# Mutations in a minibinder against a bacterial RNA methyltransferase

## The starting design

The starting design is a helical, 68-residue minibinder modeled against an RNA methyltransferase from candidate phyla bacteria.

Target sequence: MEREIVLLAHNIRSLWNVGSLFRTCDAFGVKKLCLTGYTATPPRREISKTALGSEEYVAWEYHRDSLNVINELRNGGYTIVALEQTDDAQTLSQFDAHEKMCLVVGHEVTGVPKEILELCDAKVQIPMKGKKESLNVAVAAGVAMYSLTIT

Starting binder sequence: SSFIEELLERIAEDPREAVEVLVPLARQGNPYERYVLRALAQQALDDLFDDEEEAQEALERWEEEVRQ

A model of the two together, with the target as the first chain:
């Protein structure tokens, strides 16, 4: 695998989702998980229940200020991509993945804030045809990581 | 259009059926396919259970069934 992917999780509300994001990062060999804003960090019991030890293998950092992290990654050659379910986002299946990428996921209800989106090079979405209009953020990250690393 | 997108549509229509269908698919998958199918099962179970802890317990049982 030549791709180098960082996952940035901004203001994730659910500790269960934080733990699931750790498992996703471990499963797909993500280089680093950046937990930003109000996102809780290990150790937390609820995180451990869903992470199942992966928080010990996945390199991770906490940063209050997501914009600084994004700028540092961009200066390091990372393409910054938001996972956001909006009409103007390109579909994940049509997105041409880069060798160095940072995937950004946001708050379960409010999504990725506008100031972060303005620093992103692209927005991608997972097309939904049913009546349900959004995916759980950890599920969306897992689907996205599968698409970006395997296909 | 993709297989994953079709499964997401099935989850939206009938999450209980989707959970059952996902078991044999995950059993036949490679480790990456199994993980993404697990994510889809999680989505379906979250639709079926209001309680986050109950949904997580159901997911653990789903994972156990896949391993059999």
């Amino acid at each position: 695998m030549e791709r180098e992917i960082v996952l940035l999780a901004h203001n994730i509300r659910s500790l269960w989702n934080v733990g699931s994001l750790f498992r996703t990062c471990d499963a797909f060999g993500v280089k680093k998980l950046c937990l930003t804003g109000y996102t809780a960090t290990p150790p937390r019991r609820e995180i451990s229940k869903t992470a199942l030890g992966s928080e010990e293998y996945v390199a991770w950092e906490y940063h209050r200020d997501s914009l600084n992290v994004i700028n540092e990654l961009r200066n390091g050659g990372y393409t910054i991509v938001a996972l956001e379910q909006t009409d103007d986002a390109q579909t994940l299946s049509q997105f041409d993945a880069h060798e160095k990428m940072c995937l950004v996921v946001g708050h379960e209800v409010t999504g990725v804030p506008k100031e972060i989106l303005e620093l992103c090079d692209a927005k991608v979405q997972i097309p939904m045809k049913g009546k349900k209009e959004s995916l759980n953020v950890a599920v969306a990250a897992g689907v996205a990581m599968y698409s970006l690393t395997i296909t | 259009s993709s297989f994953i997108e079709e499964l997401l549509e099935r989850i939206a229509e009938d999450p209980r059926e989707a959970v059952e269908v996902l078991v044999p698919l995950a059993r036949q998958g490679n480790p990456y396919e199994r993980y993404v199918l697990r994510a889809l099962a999680q989505q379906a179970l979250d639709d079926l259970f209001d309680d986050e802890e109950e949904a997580q317990e159901a997911l653990e049982r789903w994972e156990e069934e896949v391993r059999q």

Binder helix 3 runs across the target's helices, with Y32, Y35, V36, A39, Q42 and Q43 lying along a surface that includes target T24, F28, V139, V143 and Y146. Helix 1 reaches the loop around target P127, while helix 4 meets target W16, R23, K49 and T50.

All structures and outcomes here come from computational prediction, not measurement, and real binding may differ. Each candidate is compared with the baseline, the best design up to that point. Mutations always refer to the binder.

## R38D+E52R

The R38D+E52R variant is predicted to be a much weaker binder than the starting design. In helix 3, R38 sits near the like-charged target R23, while E52 in helix 4 hydrogen-bonds to target S14 and rests against W16. Aspartate might be expected to relieve the repulsion, but the candidate has no reliable bound arrangement, and the effects of the two charge reversals cannot be separated. Neither is kept.

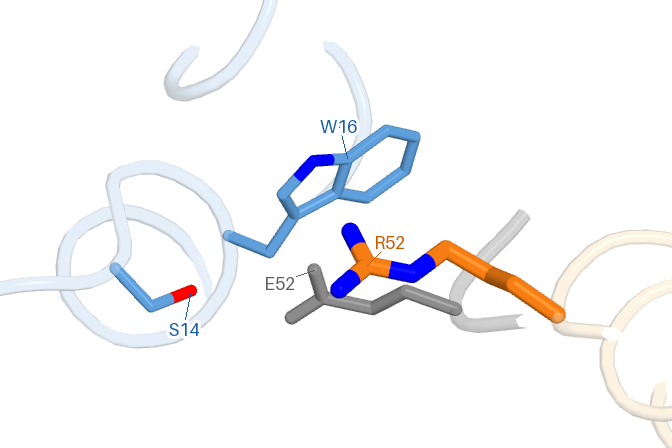
E52R beside target S14 and W16, with the old side chain in gray, the new one in orange and target residues in blue. The close-ups each come from a single predicted structure, whose polar contacts are dashed; the text follows the consensus of the predictions, so the two can differ.

## Y32F

Modeled binding moves downward after Y32F. This helix 3 tyrosine lies against target F28, Y146 and I150. Phenylalanine, which lacks the hydroxyl, keeps the aromatic neighbors but no longer reaches I150. The site may prefer a side chain with a polar end, and Y32 stays.

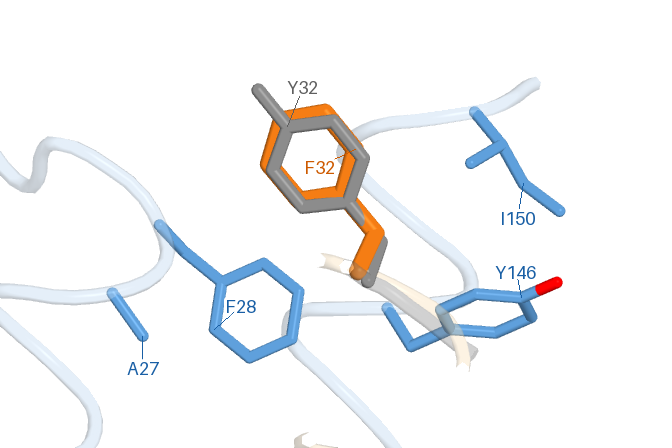
Y32F with target A27, F28, Y146 and I150.

## E5I+E63R

With E5I+E63R, the binder is predicted to hold the target far less tightly. E5 in helix 1 leans on target P127, and E63 in helix 4 forms a salt bridge with target R23. Arginine at 63 would replace that attraction with repulsion, a plausible cost, though E5I may contribute. The model cannot place this candidate with confidence, and it is dropped.

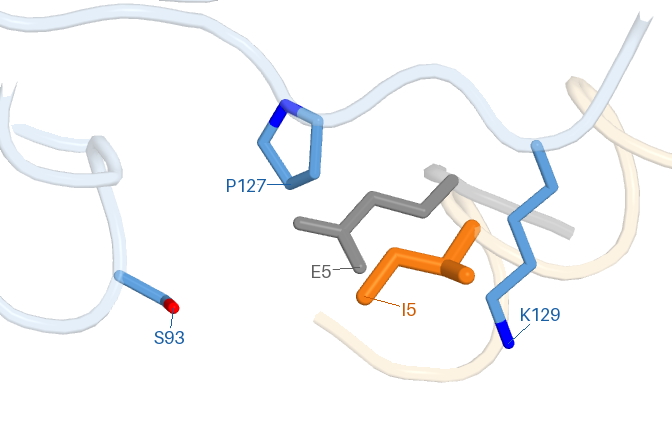
E5I near target S93, P127 and K129.

## Y32E

When Y32E is modeled, the complex is essentially unaffected. Glutamate still touches target F28 and Y146 and, like phenylalanine, loses I150. That lost contact therefore cannot by itself explain Y32F. A polar end seems to matter more here than a ring, but the baseline remains unchanged.

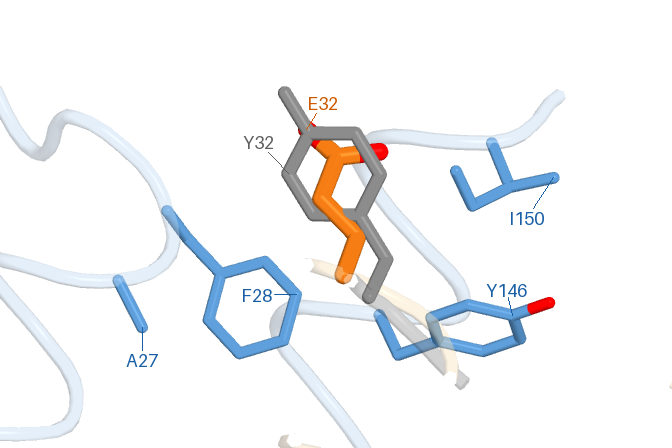
Y32E with target A27, F28, Y146 and I150.

## Q56Y

Predicted binding improves after Q56Y. In helix 4, glutamine lies against target W16 and T50. Tyrosine retains both, adds packing against target K49 and hydrogen-bonds to its backbone; elsewhere, binder Y32 gains contact with target T149. A broad, rigid ring probably covers the surface beside the tryptophan better than a flexible amide does. Q56Y enters the baseline.

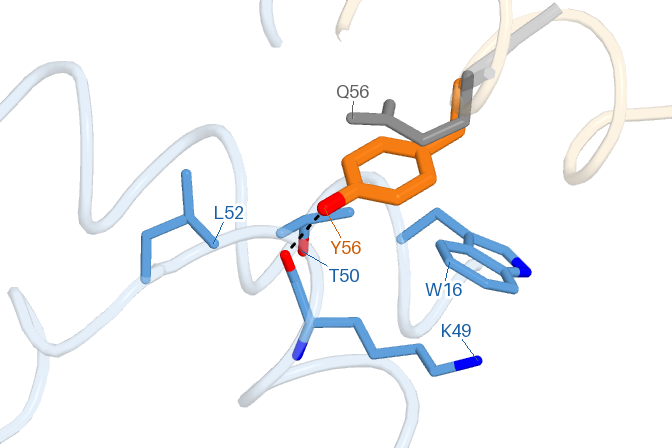
Q56Y among target W16, K49, T50 and L52.

## A12H+Y56D

Set against the new baseline, A12H+Y56D is a much weaker binder in the prediction. A12 in helix 1 sits against target G130, where a histidine may be too bulky. Aspartate at 56 replaces the ring that covers target W16, K49 and T50 with a short, charged group. Either could explain why no dependable complex emerges, and both are discarded.

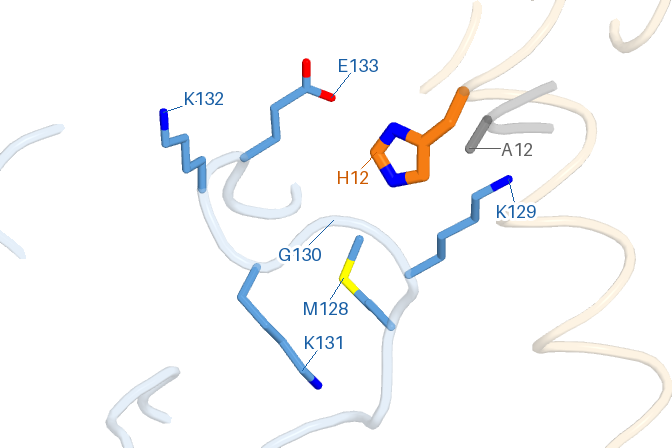
A12H beside the target segment from M128 to E133.

## E52M+E60R

Per the model, binding moves upward after E52M+E60R, both in helix 4. Methionine gives up the glutamate's hydrogen bond to target S14 but stays against W16, whose indole ring suits a nonpolar neighbor. Position 60 has no persistent target contact with either side chain, and binder I4 loses touch with target Y146. M52 is the more obvious source of the gain, but R60 could act through overall charge or helix stability. Both are carried forward.

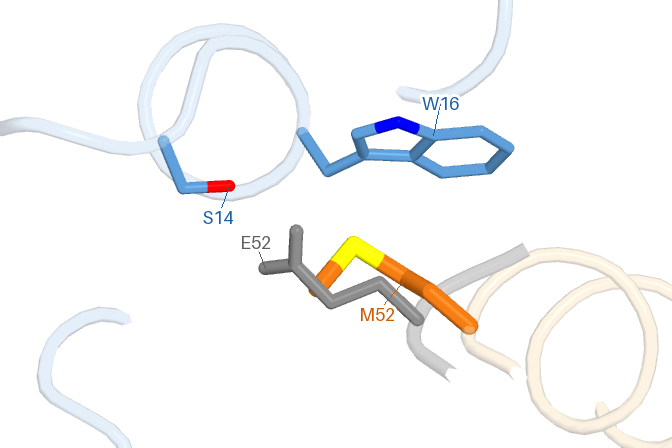
E52M next to target S14 and W16.

## R38D+Q43L

With R38D+Q43L, the modeled binder appears to bind far less tightly. Q43 in helix 3 packs against target L135 and V139 and hydrogen-bonds to the backbone of N136, a bond leucine cannot make. R38D again reverses the charge near target R23, and again no trustworthy placement results. Either mutation may be responsible, and neither is retained.

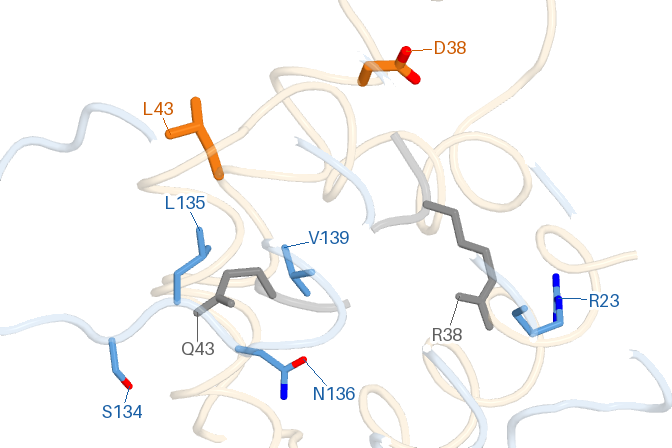
Q43L and R38D laid onto the earlier design's pose, with target R23, S134, L135, N136 and V139.

## Y32H+D46I

When Y32H+D46I is modeled, the complex is stabilized. Histidine preserves the tyrosine's contacts with target F28, Y146 and T149 while remaining polar. Farther along helix 3, D46 only grazes target N136, whereas isoleucine packs against it, perhaps because a nonpolar group is easier to bury than a carboxylate. Binder Q42 also gains a hydrogen bond to target S20. The pair joins the baseline, with the credit unassigned.

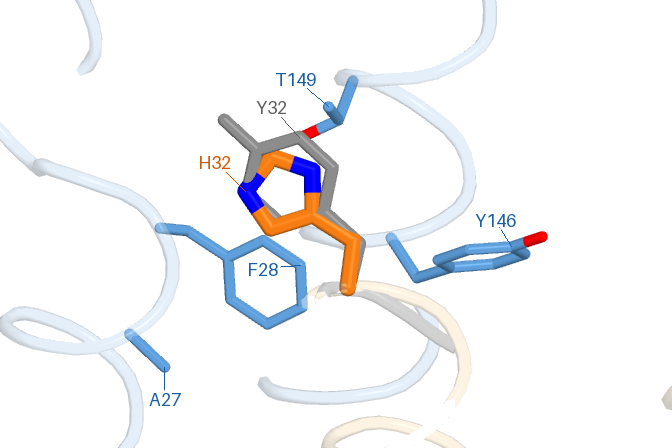
Y32H with target A27, F28, Y146 and T149.

## V36L+Q43R

Computed binding deteriorates sharply after V36L+Q43R. V36 in helix 3 nestles against target V143 and Y146, and leucine enlarges it modestly. Arginine puts a long, charged side chain where Q43 fits against target L135 and V139 and bonds to the N136 backbone. With no credible complex to inspect, the cause is uncertain, and the baseline stands.

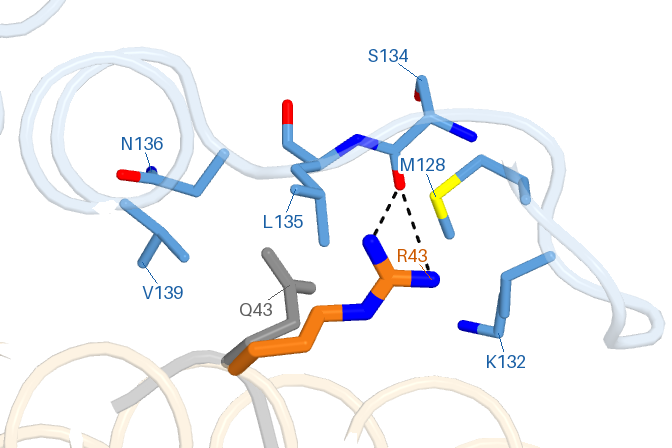
Q43R near target M128, K132, S134, L135, N136 and V139.

## Y35D+D47R

The Y35D+D47R variant is expected to be a far weaker binder than the baseline. In helix 3, Y35 packs against target R23, T24, A27 and F28 and hydrogen-bonds to both the side chain and backbone of T24. Aspartate is probably too short to fill this site, while D47R turns a salt bridge with target K132 into a pairing of like charges. The model finds no convincing binding mode, and both mutations are set aside.

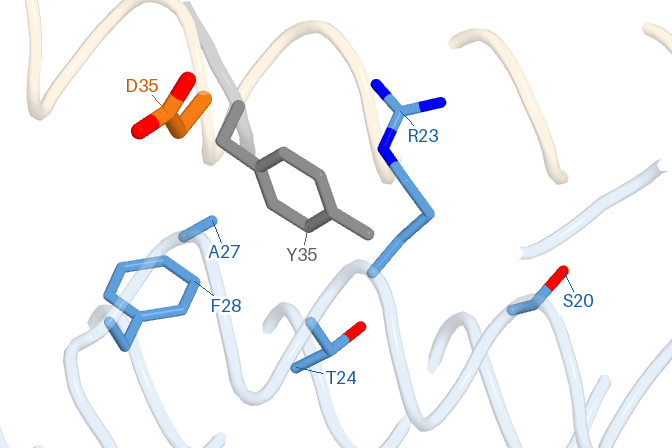
Y35D laid onto the earlier design's pose, with target S20, R23, T24, A27 and F28.

## Y56M

Predicted binding moves steeply downward after Y56M. In the current baseline, Y56 packs only against target T50, yet this mutation alone leaves the binder without a well-defined position. Hydrophobicity is evidently insufficient, and the ring's shape may matter, although the contacts do not explain so large an effect. Y56 is kept.

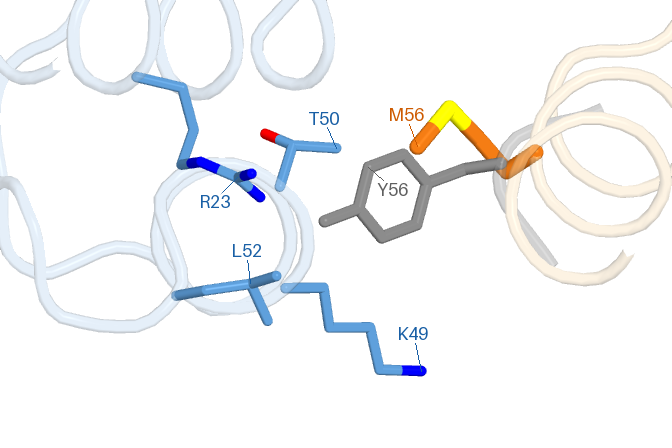
Y56M laid onto the earlier design's pose, with target R23, K49, T50 and L52.

## E33V+Y35Q

With E33V+Y35Q, the binder is predicted to bind much less tightly. E33 in helix 3 rests on target Y146, and valine is shorter and less favorable in a helix. Glutamine at 35 can form hydrogen bonds but lacks the flat face that tyrosine lays against target R23 through F28. As with Y35D+D47R, no reliable complex forms, which points toward Y35 without isolating it. The candidate is dropped.

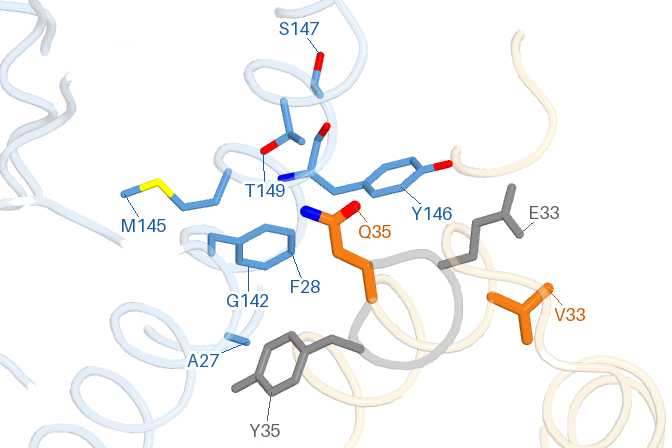
Y35Q and E33V laid onto the earlier design's pose, near target A27, F28, G142, Y146 and T149.

## R38I+E53V

When R38I+E53V is modeled, the complex is destabilized. Isoleucine removes the like charge near target R23 but scarcely touches that residue. In helix 4, valine keeps E53's contact with target W16 and loses its salt bridge to K49. That loss may contribute, as may placing two β-branched residues in helices. The baseline is unchanged.

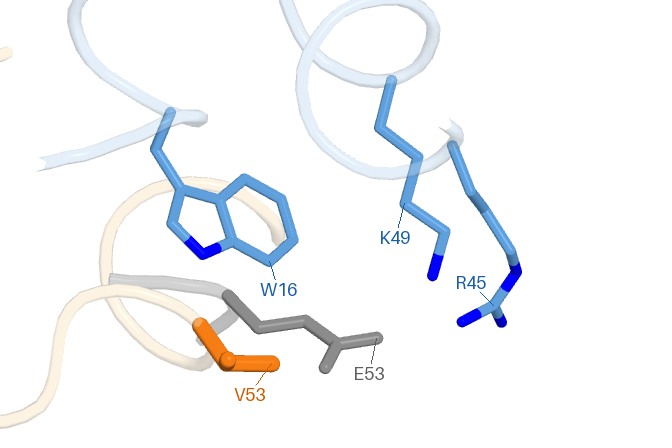
E53V with target W16, R45 and K49.

## A39L+Q42L

Binding is predicted to improve after A39L+Q42L, both in helix 3. Alanine at 39 touches target V139, whereas leucine reaches G142, where the absence of a side chain leaves room. L42 remains against V139 and forfeits the glutamine's hydrogen bond to target S20. Elsewhere, binder H32 gains a hydrogen bond to the target A27 backbone, while the salt bridges from E53 to target K49 and E63 to target R23 disappear. Better filling of this nonpolar patch seems to outweigh the polar losses, and both leucines enter the baseline.

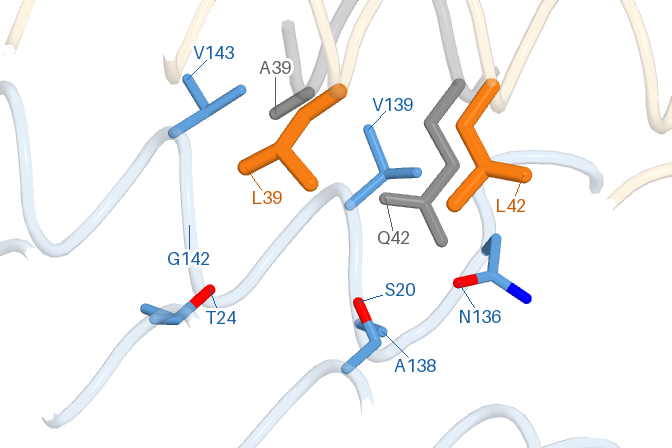
A39L and Q42L with target S20, T24, A138, V139, G142 and V143.

## L39M+Y56F

The L39M+Y56F variant is an equivalent binder in the model. Methionine at 39 contacts target V139 instead of G142. Phenylalanine matches the contacts Y56 now makes with target W16, S20 and T50, suggesting that the ring matters more than the hydroxyl. Binder Q43 gains contact with target K132, and salt bridges form from D47 to K132 and from E63 to target R23, without net benefit. Neither mutation is adopted.

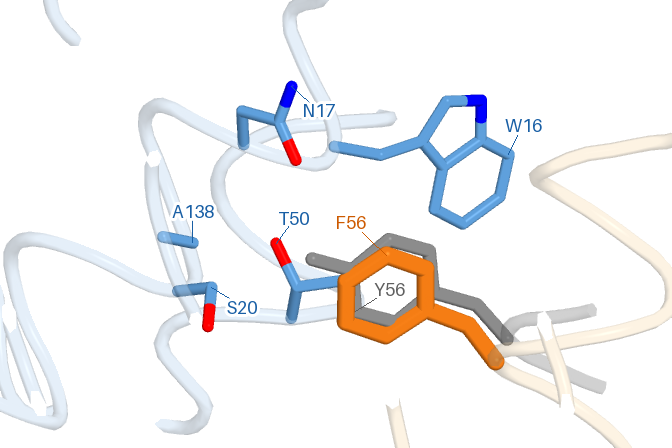
Y56F with target W16, N17, S20, T50 and A138.

## I4L+Y56E

Modeled binding moves far downward after I4L+Y56E. In helix 1, I4 touches target V143 and Y146, but leucine keeps only Y146. Glutamate at 56 holds on to target T50 and loses W16 and S20. A new contact between binder E9 and target K129 does not compensate. The result fits a preference for an aromatic ring at 56, although I4L may share the cost. Both are discarded.

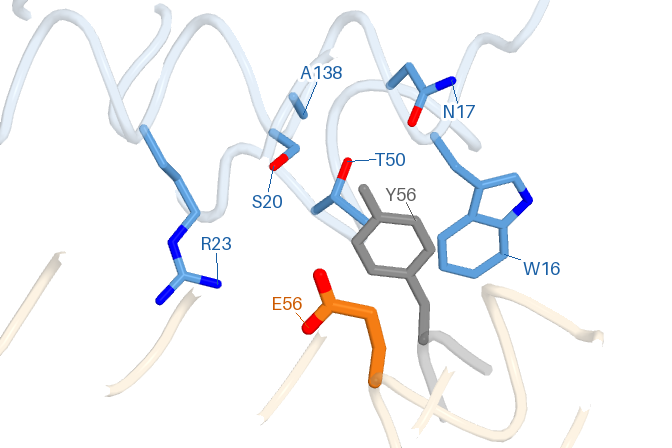
Y56E with target W16, N17, S20, R23, T50 and A138.

## V36L+E63T

With V36L+E63T, the binder is predicted to bind about as tightly as the baseline. Leucine keeps valine's contacts with target V143 and Y146, and threonine gives up what is now only a glancing contact with target R23. Binder H32 gains target I150 while E33 loses Y146. Tolerance of L36 here suggests that Q43R drove the decline of V36L+Q43R, though the baseline has changed since. This pair is not adopted.

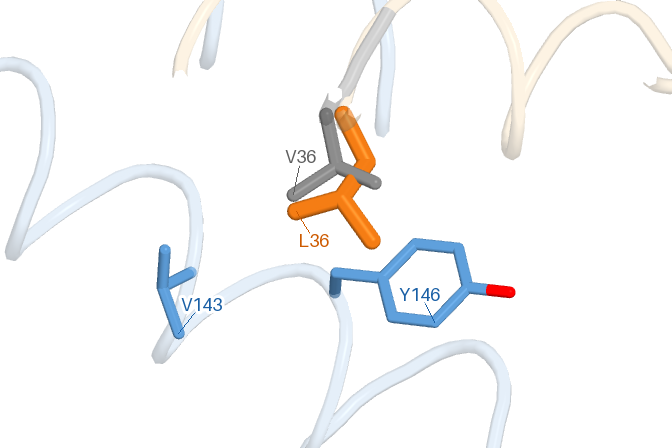
V36L against target V143 and Y146.

## E63D

When E63D is modeled, the complex is about as stable as before. The shorter aspartate loses the faint contact with target R23, while binder E9 picks up target K129 and L39 picks up V139. Position 63 seems to contribute little in this background, and the baseline is retained.

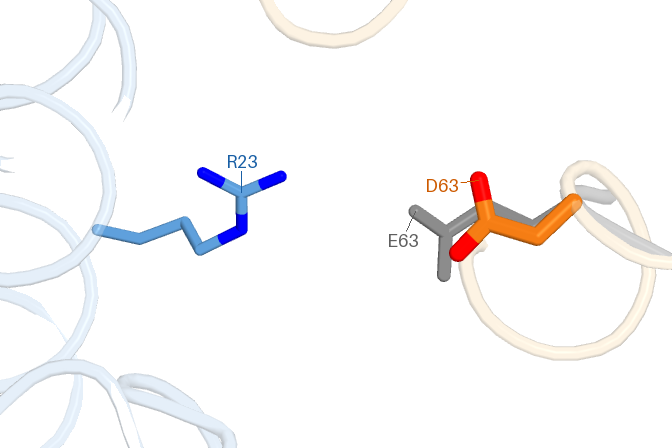
E63D near target R23.

## The final design

The best design is the baseline established by A39L+Q42L. It carries Y32H+A39L+Q42L+D46I+E52M+Q56Y+E60R, has a confidently modeled interface and is predicted to bind far better than the starting design.

Final binder sequence: SSFIEELLERIAEDPREAVEVLVPLARQGNPHERYVLRLLALQALIDLFDDMEEAYEALRRWEEEVRQ

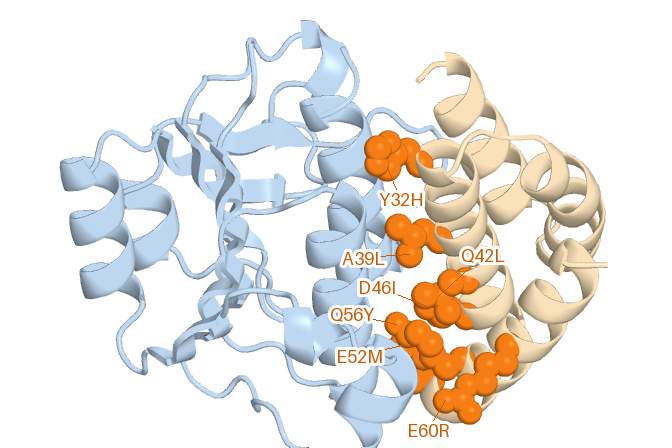
The final complex, with the target in pale blue, the binder in pale orange and side chains that differ from the start as orange spheres.

## What the predictions favor

The predictions favor a largely nonpolar face on helix 3, secured by hydrogen bonds. V36, L39, L42 and I46 cover target V143, Y146, G142, V139 and N136, with I4 assisting from helix 1. Y35 fills the site around target T24, and Q43 bonds to the backbone of target S134 and N136. Both seem worth preserving, although neither is mutated alone. Beside target F28 and Y146, position 32 does better with a polar group, as in histidine, tyrosine or glutamate, than with phenylalanine.

On helix 4, the surface around target W16 and T50 favors an aromatic ring at 56, with methionine at 52 alongside. Methionine at 56 fares very poorly, as do candidates with an acidic residue there.

Salt bridges at the rim appear expendable when packing improves, but every candidate with a charge reversal at 38, 47, 52 or 63 is predicted to be much weaker, always in combination with another mutation. Even R38, despite its like-charged neighbor, is not replaced in any improved candidate. The predictions favor filling nonpolar space while keeping Y35, Q43 and the ring at 56, and avoiding those reversals.